The target is a DUF4440 domain-containing protein from Actinomycetes.

Target sequence: MADDGTEAELIALAAAWAEAIVANDAARIAAFVTEDWVLVSESGVSPGHEFLAMVGSAELTHSAMTAVGETRVRVWGDTAVLTARITNTAHYRGRRFDADEWTTDVFVRRDGRWRCAVSHYSRADDRALGPTSSLRGDVAATSAGLLSPERPRRPP

Starting minibinder sequence: GEAERRRLYDEAVRRLRAILRANPGFTEARMLLFAVERAGVENLTEDQLRDIISWIETLEAAM

Folding the sequences together gives this model.
């Protein structure tokens, strides 16, 4: 089911959410997520309120967050799933962490507002899939755009 | 070298997981583990990993 208006709305929402994160504004970030938002990674399920508290105390900051390539959007009524490759730079208690991940965000619509309930992260790994798997030169530092499916890596 | 980075990375993850098993409410350890695993060994230098190990030692002492 195509819904061009809803897809555009969700893409714009994701961009605004990334802006709120790089602004390091916990109250603005909170408006994009549900009260029971969780973040899921290899280590398990982390409460969204811990993320927001760390931003509010300035223990966690982000200085960059960039989508690489297209954002995929699937919508089923009041549920939507957005998938994008996202690079970001974060500092936690002054130490820098760079990440490059396939991010899946599950949004629910309630009272006319879309809010993310679940964010799931898989580390990106650029693997060749044949002649077309080398991504076209995505833009230089001033513009972004990119691509292909990757599987997560696990630590040895 | 890469072997040393992988060793330090595995050590960091193992020790952070041990902290969290003993003290599940230790938010700083959870956030550090989250940051480390999302970055992955590919995006952490040997110097960063040594600094992370030193940080973990302070968390262990604080339990």
């Amino acid at each position: 089911m195509a819904d061009d208006g809803t897809e555009a709305e969700l893409i714009a929402l994701a961009a605004a959410w990334a802006e709120a994160i790089v602004a390091n504004d916990a109250a603005r970030i909170a408006a994009f997520v549900t009260e029971d938002w969780v973040l899921v990674s290899e280590s398990g399920v982390s409460p969204g309120h811990e993320f927001l508290a760390m931003v509010g105390s300035a223990e966690l900051t982000h200085s960059a967050m960039t989508a690489v390539g297209e954002t995929r959007v699937r919508v089923w009524g009041d549920t939507a799933v957005l998938t994008a490759r996202i690079t970001n730079t974060a500092h936690y208690r002054g130490r820098r962490f760079d990440a490059d991940e396939w991010t899946t965000d599950v949004f629910v619509r309630r009272d006319g507002r879309w809010r993310c309930a679940v964010s799931h992260y898989s580390r990106a790994d650029d693997r060749a899939l044949g002649p077309t798997s080398s991504l076209r030169g995505d833009v230089a530092a001033t513009s972004a755009g990119l691509l292909s499916p990757e599987r997560p890596r696990r630590p040895p | 070298g890469e072997a040393e980075r992988r060793r330090l990375y595995d050590e960091a993850v193992r020790r952070l997981r041990a902290i969290l098993r003993a003290n599940p409410g230790f938010t700083e350890a959870r956030m550090l583990l989250f940051a480390v695993e999302r970055a992955g060994v590919e995006n952490l230098t040997e110097d960063q990993l040594r600094d992370i190990i030193s940080w973990i030692e302070t968390l262990e002492a604080a339990m």

Every structure and every effect on binding described here is a computer prediction, not a measurement.

What happens when the binder takes R6I, R38Y and L44W together? R6, in helix 1, rests against target P156. R38, in helix 2, forms a salt bridge with target E101 and lies against Y121, while the loop residue L44 touches target F97.

Result: The combination is predicted to be severely damaging, and no reliable bound arrangement emerges. Losing the charge pair or crowding target F97 could be responsible, but the blame cannot be assigned to any single mutation.

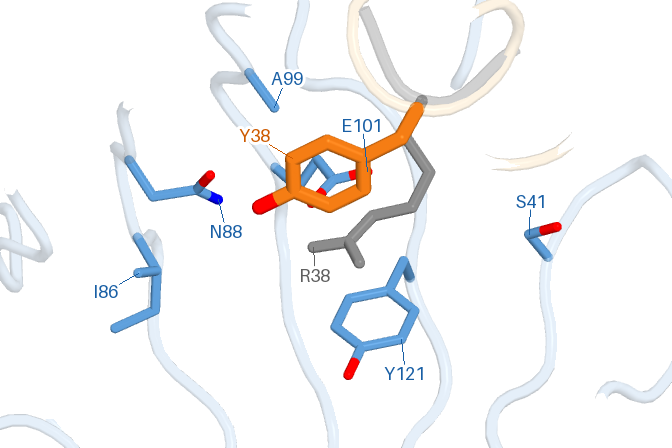
R38Y, overlaid on the parent's pose near target E101 and Y121, with the old side chain gray, the new one orange and target residues blue. The close-ups each come from a single predicted structure, whose polar contacts are dashed; the discussion ignores those that don't recur across predictions.

Can methionine replace the threonine in helix 2 that hydrogen-bonds to target E50 and touches M54? The mutation is T27M.

Result: T27M is predicted to be damaging. Methionine still meets both target residues, but it has no hydroxyl and the hydrogen bond disappears, which may account for the cost in this setting.

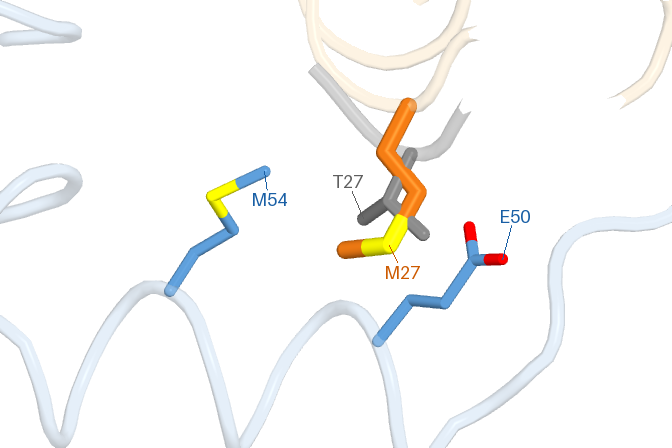
T27M beside target E50 and M54.

Binder E28, also in helix 2, makes a salt bridge with target R93. What does E28P do?

Result: Proline here is predicted to be damaging. The salt bridge gives way to a backbone hydrogen bond with target Y92, binder L32 gains contact with that tyrosine, and binder T27 parts from target M54. Proline restricts the backbone and lacks an amide hydrogen, so altered helix geometry may matter more than the lost charge.

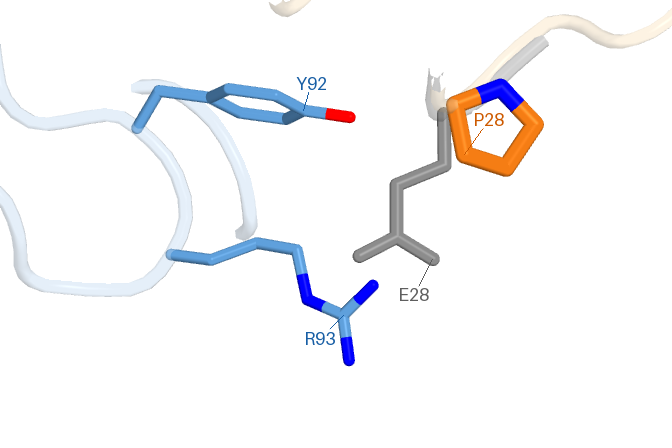
E28P with target Y92 and R93.

How does the binder respond to L32N, at a helix 2 leucine that only grazes target Y92 and F97?

Result: The variant is predicted to be highly damaging, and it cannot be placed on the target with confidence. Asparagine is polar and a poor helix former, so it probably suits neither the helix nor the aromatic surface opposite. A light contact does not make a residue dispensable.

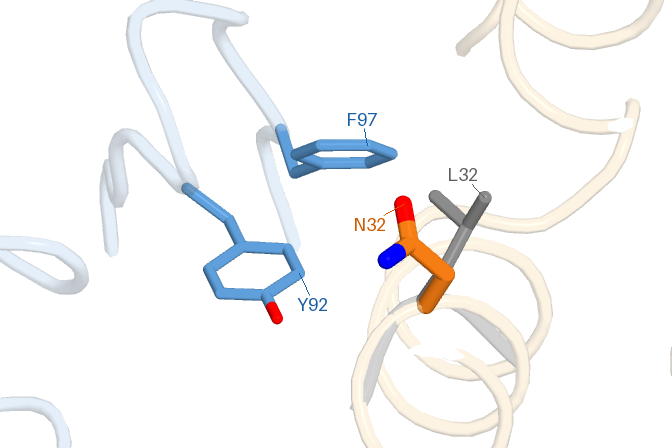
L32N, superimposed on the parent's pose, near target Y92 and F97.

F34, in binder helix 2, nestles against target L39, S41 and Y121. What follows from F34Y, which adds a hydroxyl to the ring?

Result: This small addition is predicted to be very damaging. The binder shifts, and the tyrosine instead hydrogen-bonds to target S46 and leans on R151. The original site likely has no room or no polar partner for the hydroxyl.

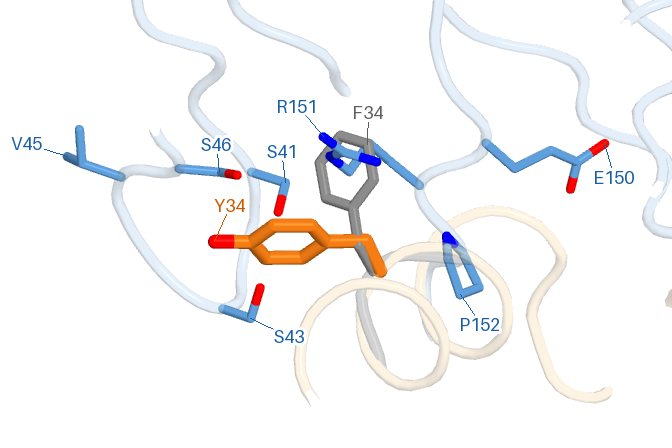
F34Y among target S41, S46 and R151.

Binder V36, in helix 2, is just within reach of target F97. What if V36W puts a much larger side chain there?

Result: The effect is predicted to be strongly damaging, with no dependable binding mode. Tryptophan may be too bulky to fit between the target and the binder's own helices. The starting design remains the parent sequence.

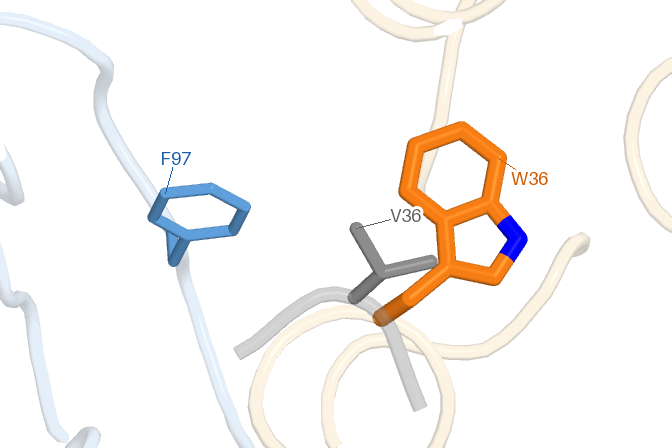
V36W next to target F97.

What about a reduction in size, W55L? This tryptophan in binder helix 3 lies across target Y92, R93 and R95.

Result: W55L is predicted to be advantageous, and the variant becomes the parent sequence. Leucine keeps only the contact with target R95. Meanwhile, binder L32 settles against target Y92, and binder E28 trades its salt bridge with R93 for a backbone hydrogen bond to Y92, though it also nears the like-charged target E59. Removing the large ring may let helix 2 sit more snugly.

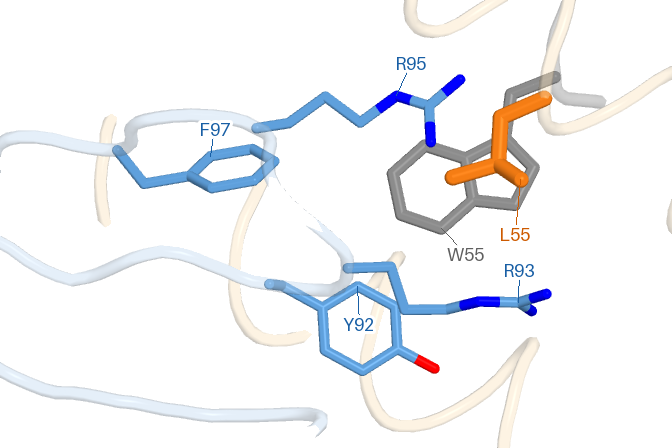
W55L with target Y92, R93, R95 and F97.

Does it matter which positive residue occupies position 17 in helix 1? R17K replaces an arginine that brushes target E42.

Result: The swap is predicted to be tolerated, with no real gain, and is not kept. Lysine skims target S43, and the binder's own E42 loses a salt bridge with target R127. Neither change seems to count for much.

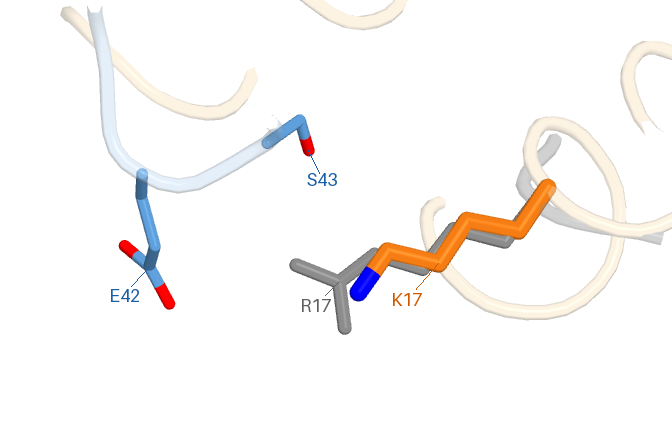
R17K near target E42 and S43.

I52, in binder helix 3, presses on target F97. What comes of moving its side-chain branch with I52L?

Result: The mutation is predicted to be advantageous and joins the parent sequence. The contacts do not explain why. L52 has no lasting target contact, binder T27 loses its hydrogen bond to E50, and binder M31 and D51 lose packing against Y92 and R95, respectively. Leucine's greater preference for helices is one possible reason.

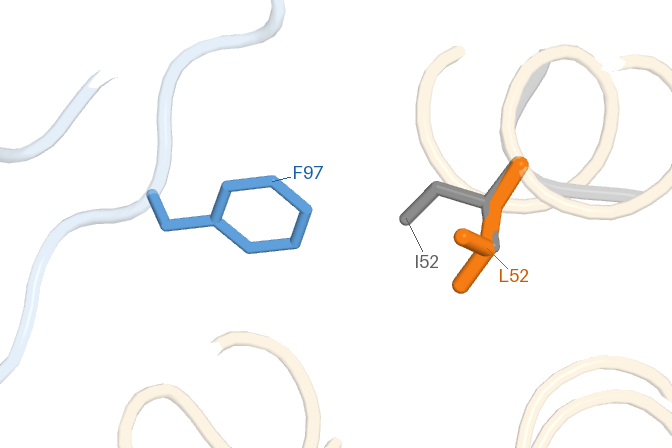
I52L beside target F97.

Binder A39, in helix 2, also touches target F97. How does it fare with the added hydroxyl of A39S?

Result: A39S is predicted to be neutral, so the parent sequence keeps its alanine. Serine hydrogen-bonds to the backbone of target D98, but that bond may only repay the cost of taking the hydroxyl out of water.

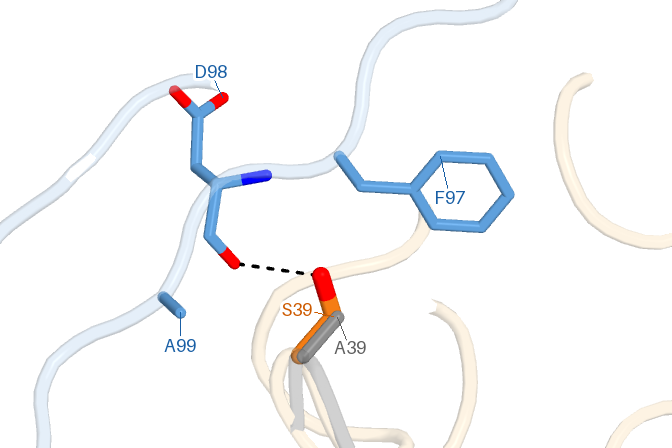
A39S with target F97, D98 and A99.

Suppose M31W, A35F and A39S are made together in helix 2. M31 currently touches target E50, F51 and M54, and both alanines touch F97. Which way does the prediction move?

Result: Together they are predicted to be advantageous, and all three are carried forward. W31 retains the methionine's partners, adds target S46 and Y92, and hydrogen-bonds to E50. F35 reaches target L60 and Y92 as well as F97, and S39 again bonds to the D98 backbone. Binder R38 gains contact with S41 and binder L52 with F97, while T27 and E28 draw away from target M54. Since serine alone makes little difference, the aromatic rings probably help by covering more hydrophobic surface, although their separate contributions are unknown.

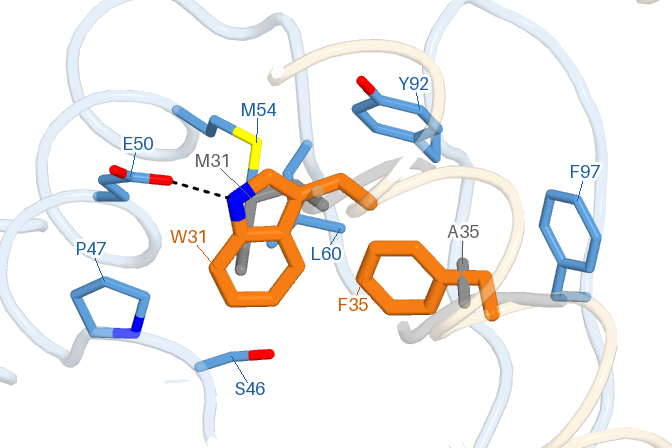
M31W and A35F among target S46, E50, M54, L60, Y92 and F97.

The binder loop residue N43 makes only glancing contact with target D98 and D100. What does the longer amide of N43Q bring?

Result: Glutamine is predicted to be tolerated, but it is not adopted. It does come to rest against target D98, a contact that is probably too peripheral to matter.

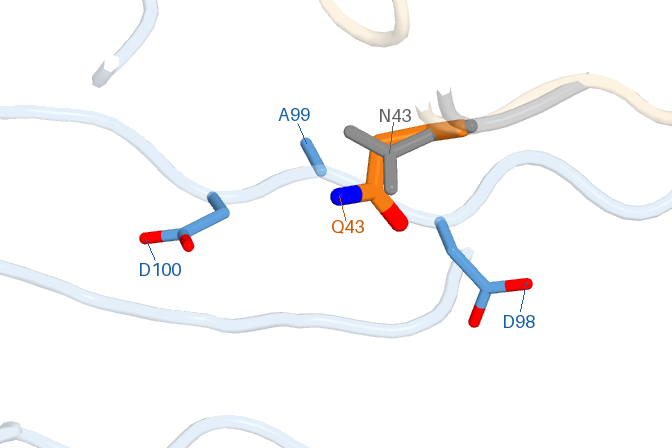
N43Q near target D98, A99 and D100.

In the present parent sequence, binder E28 scarcely reaches target Y92 and R93. What happens when E28L makes it hydrophobic?

Result: The change is predicted to be neutral, and glutamate stays. Leucine lies against both target residues, but perhaps buries too little surface at this edge to give an advantage.

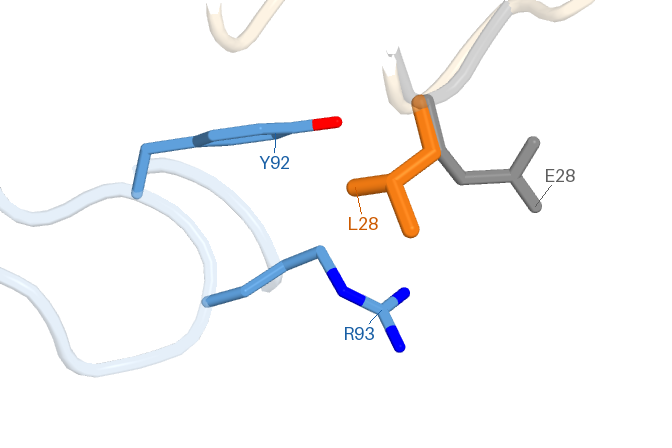
E28L beside target Y92 and R93.

E2, at the start of binder helix 1, has no persistent contact with the target. What is the effect of shortening it with E2D?

Result: E2D is predicted to be tolerated and leaves the parent sequence as it is. Aspartate preserves the charge and likewise finds no stable partner.

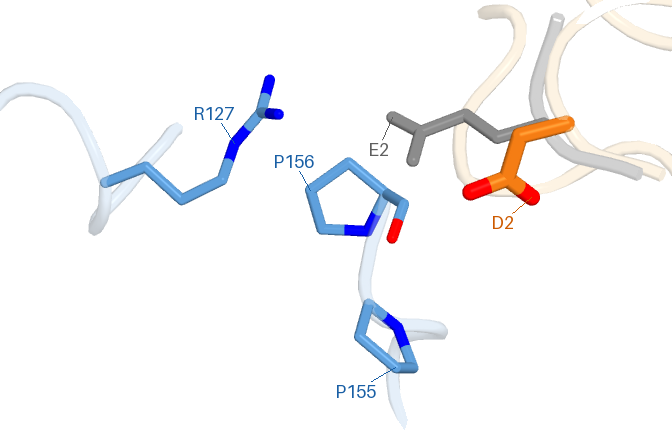
E2D with target R127, P155 and P156.

And if E2A removes the charge from that same unengaged position?

Result: This too is predicted to be neutral and is not retained. Alanine makes no steady contact either, which suggests that position 2 lies outside the working interface.

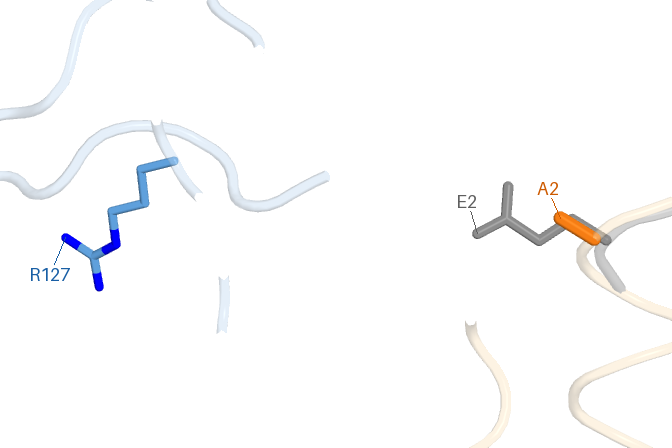
E2A with target R127.

Binder R17 now lightly touches target E42 and S43. How does the uncharged replacement R17Q compare?

Result: Losing the charge is predicted to be tolerated, without benefit, so arginine remains. Glutamine has no sustained contact with the target, implying that any attraction between R17 and target E42 contributes little.

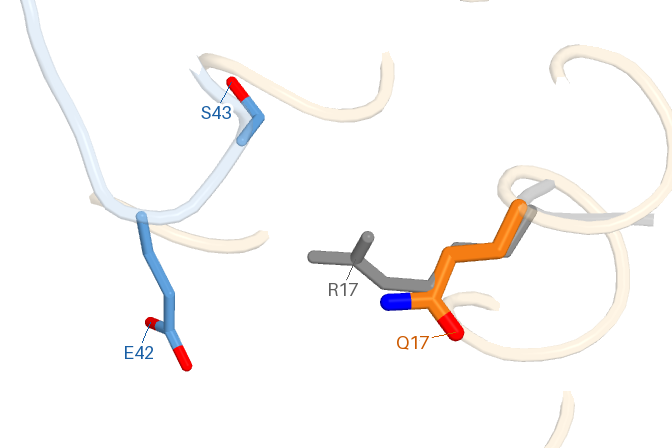
R17Q near target E42 and S43.

What does a shorter acid do at binder position 28? E28D replaces the glutamate at the fringe of target Y92 and R93.

Result: The mutation is predicted to be neutral and is set aside. Aspartate forms a salt bridge with target R93 but also sits close to the negative target E59, so attraction and repulsion may roughly cancel.

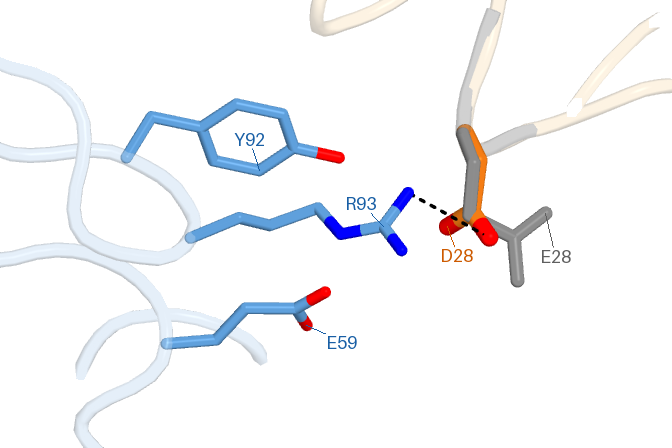
E28D with target E59, Y92 and R93.

How do R6K, L33I and L55F act in combination? Binder R6, in helix 1, by now has no regular target contact. L33, in helix 2, rests on target S43, and L55, in helix 3, on target R95.

Result: The set is predicted to be tolerated, with no clear improvement, and is not carried forward. K6 stays clear of the target, I33 has only a faint contact with S43, and F55 lies against R95 as leucine does. Each mutation preserves charge or hydrophobic character, which may explain the outcome, though small opposing effects could be hidden.

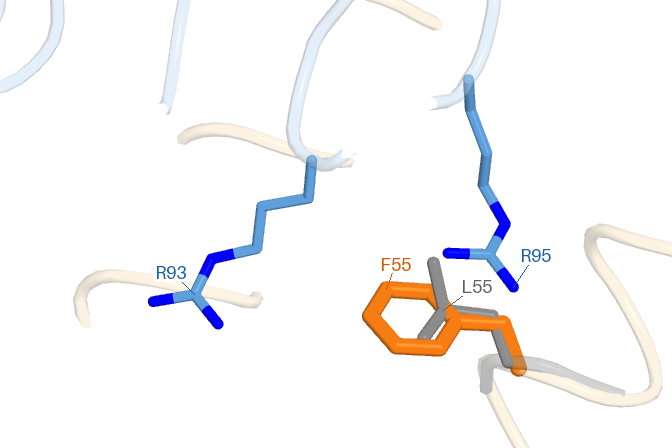
L55F beside target R93 and R95.

The best design overall carries M31W, A35F, A39S, I52L and W55L. It is predicted to be far better than the starting design, and its interface is modelled with confidence.

Final sequence: GEAERRRLYDEAVRRLRAILRANPGFTEARWLLFFVERSGVENLTEDQLRDLISLIETLEAAM

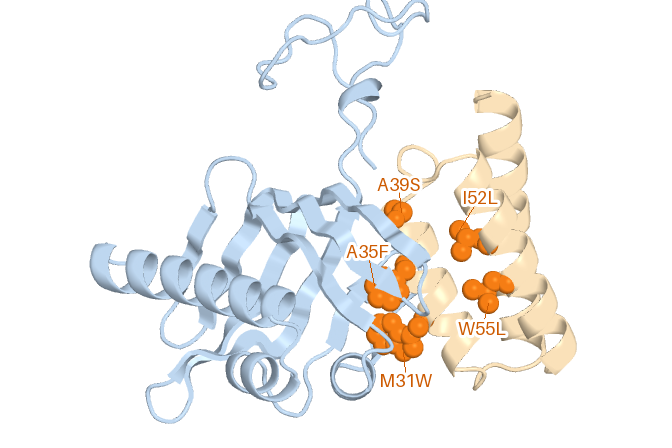
The whole final complex, with the target pale blue, the binder pale orange and the side chains that differ from the start shown as orange spheres.

Against this target, the predictions favor a binder whose helix 2 presents a broad hydrophobic face. Its aromatic center is W31 against target F51, M54 and Y92, F34 against L39, S41 and Y121, and F35 against L60, Y92 and F97. The support for W31 and F35 comes from their joint introduction with S39. Around them, medium-sized aliphatic side chains suit the target: binder L32 on Y92, and V36, L44 and L52 on F97. In helix 3, leucine is favored over isoleucine at 52 and over tryptophan at 55.

Polar contacts border this face in the model. Binder R30, R38 and D51 pair with the opposite charges of target E50, E101 and R95, while binder E37, S39 and Q48 hydrogen-bond to the target backbone at S43, D98 and R96. Most of these are not tested individually, so their separate value is uncertain. Binder positions 2, 17 and 43 accept the substitutions tried without gain, and position 28 accepts leucine or aspartate.

The predictions argue against tyrosine at 34, asparagine at 32, tryptophan at 36 and the combination of R6I, R38Y and L44W, and less strongly against proline at 28 and methionine at 27. They favor bulk only where the target appears to have room for it, and an extra hydrogen bond or salt bridge does not by itself ensure better predicted binding.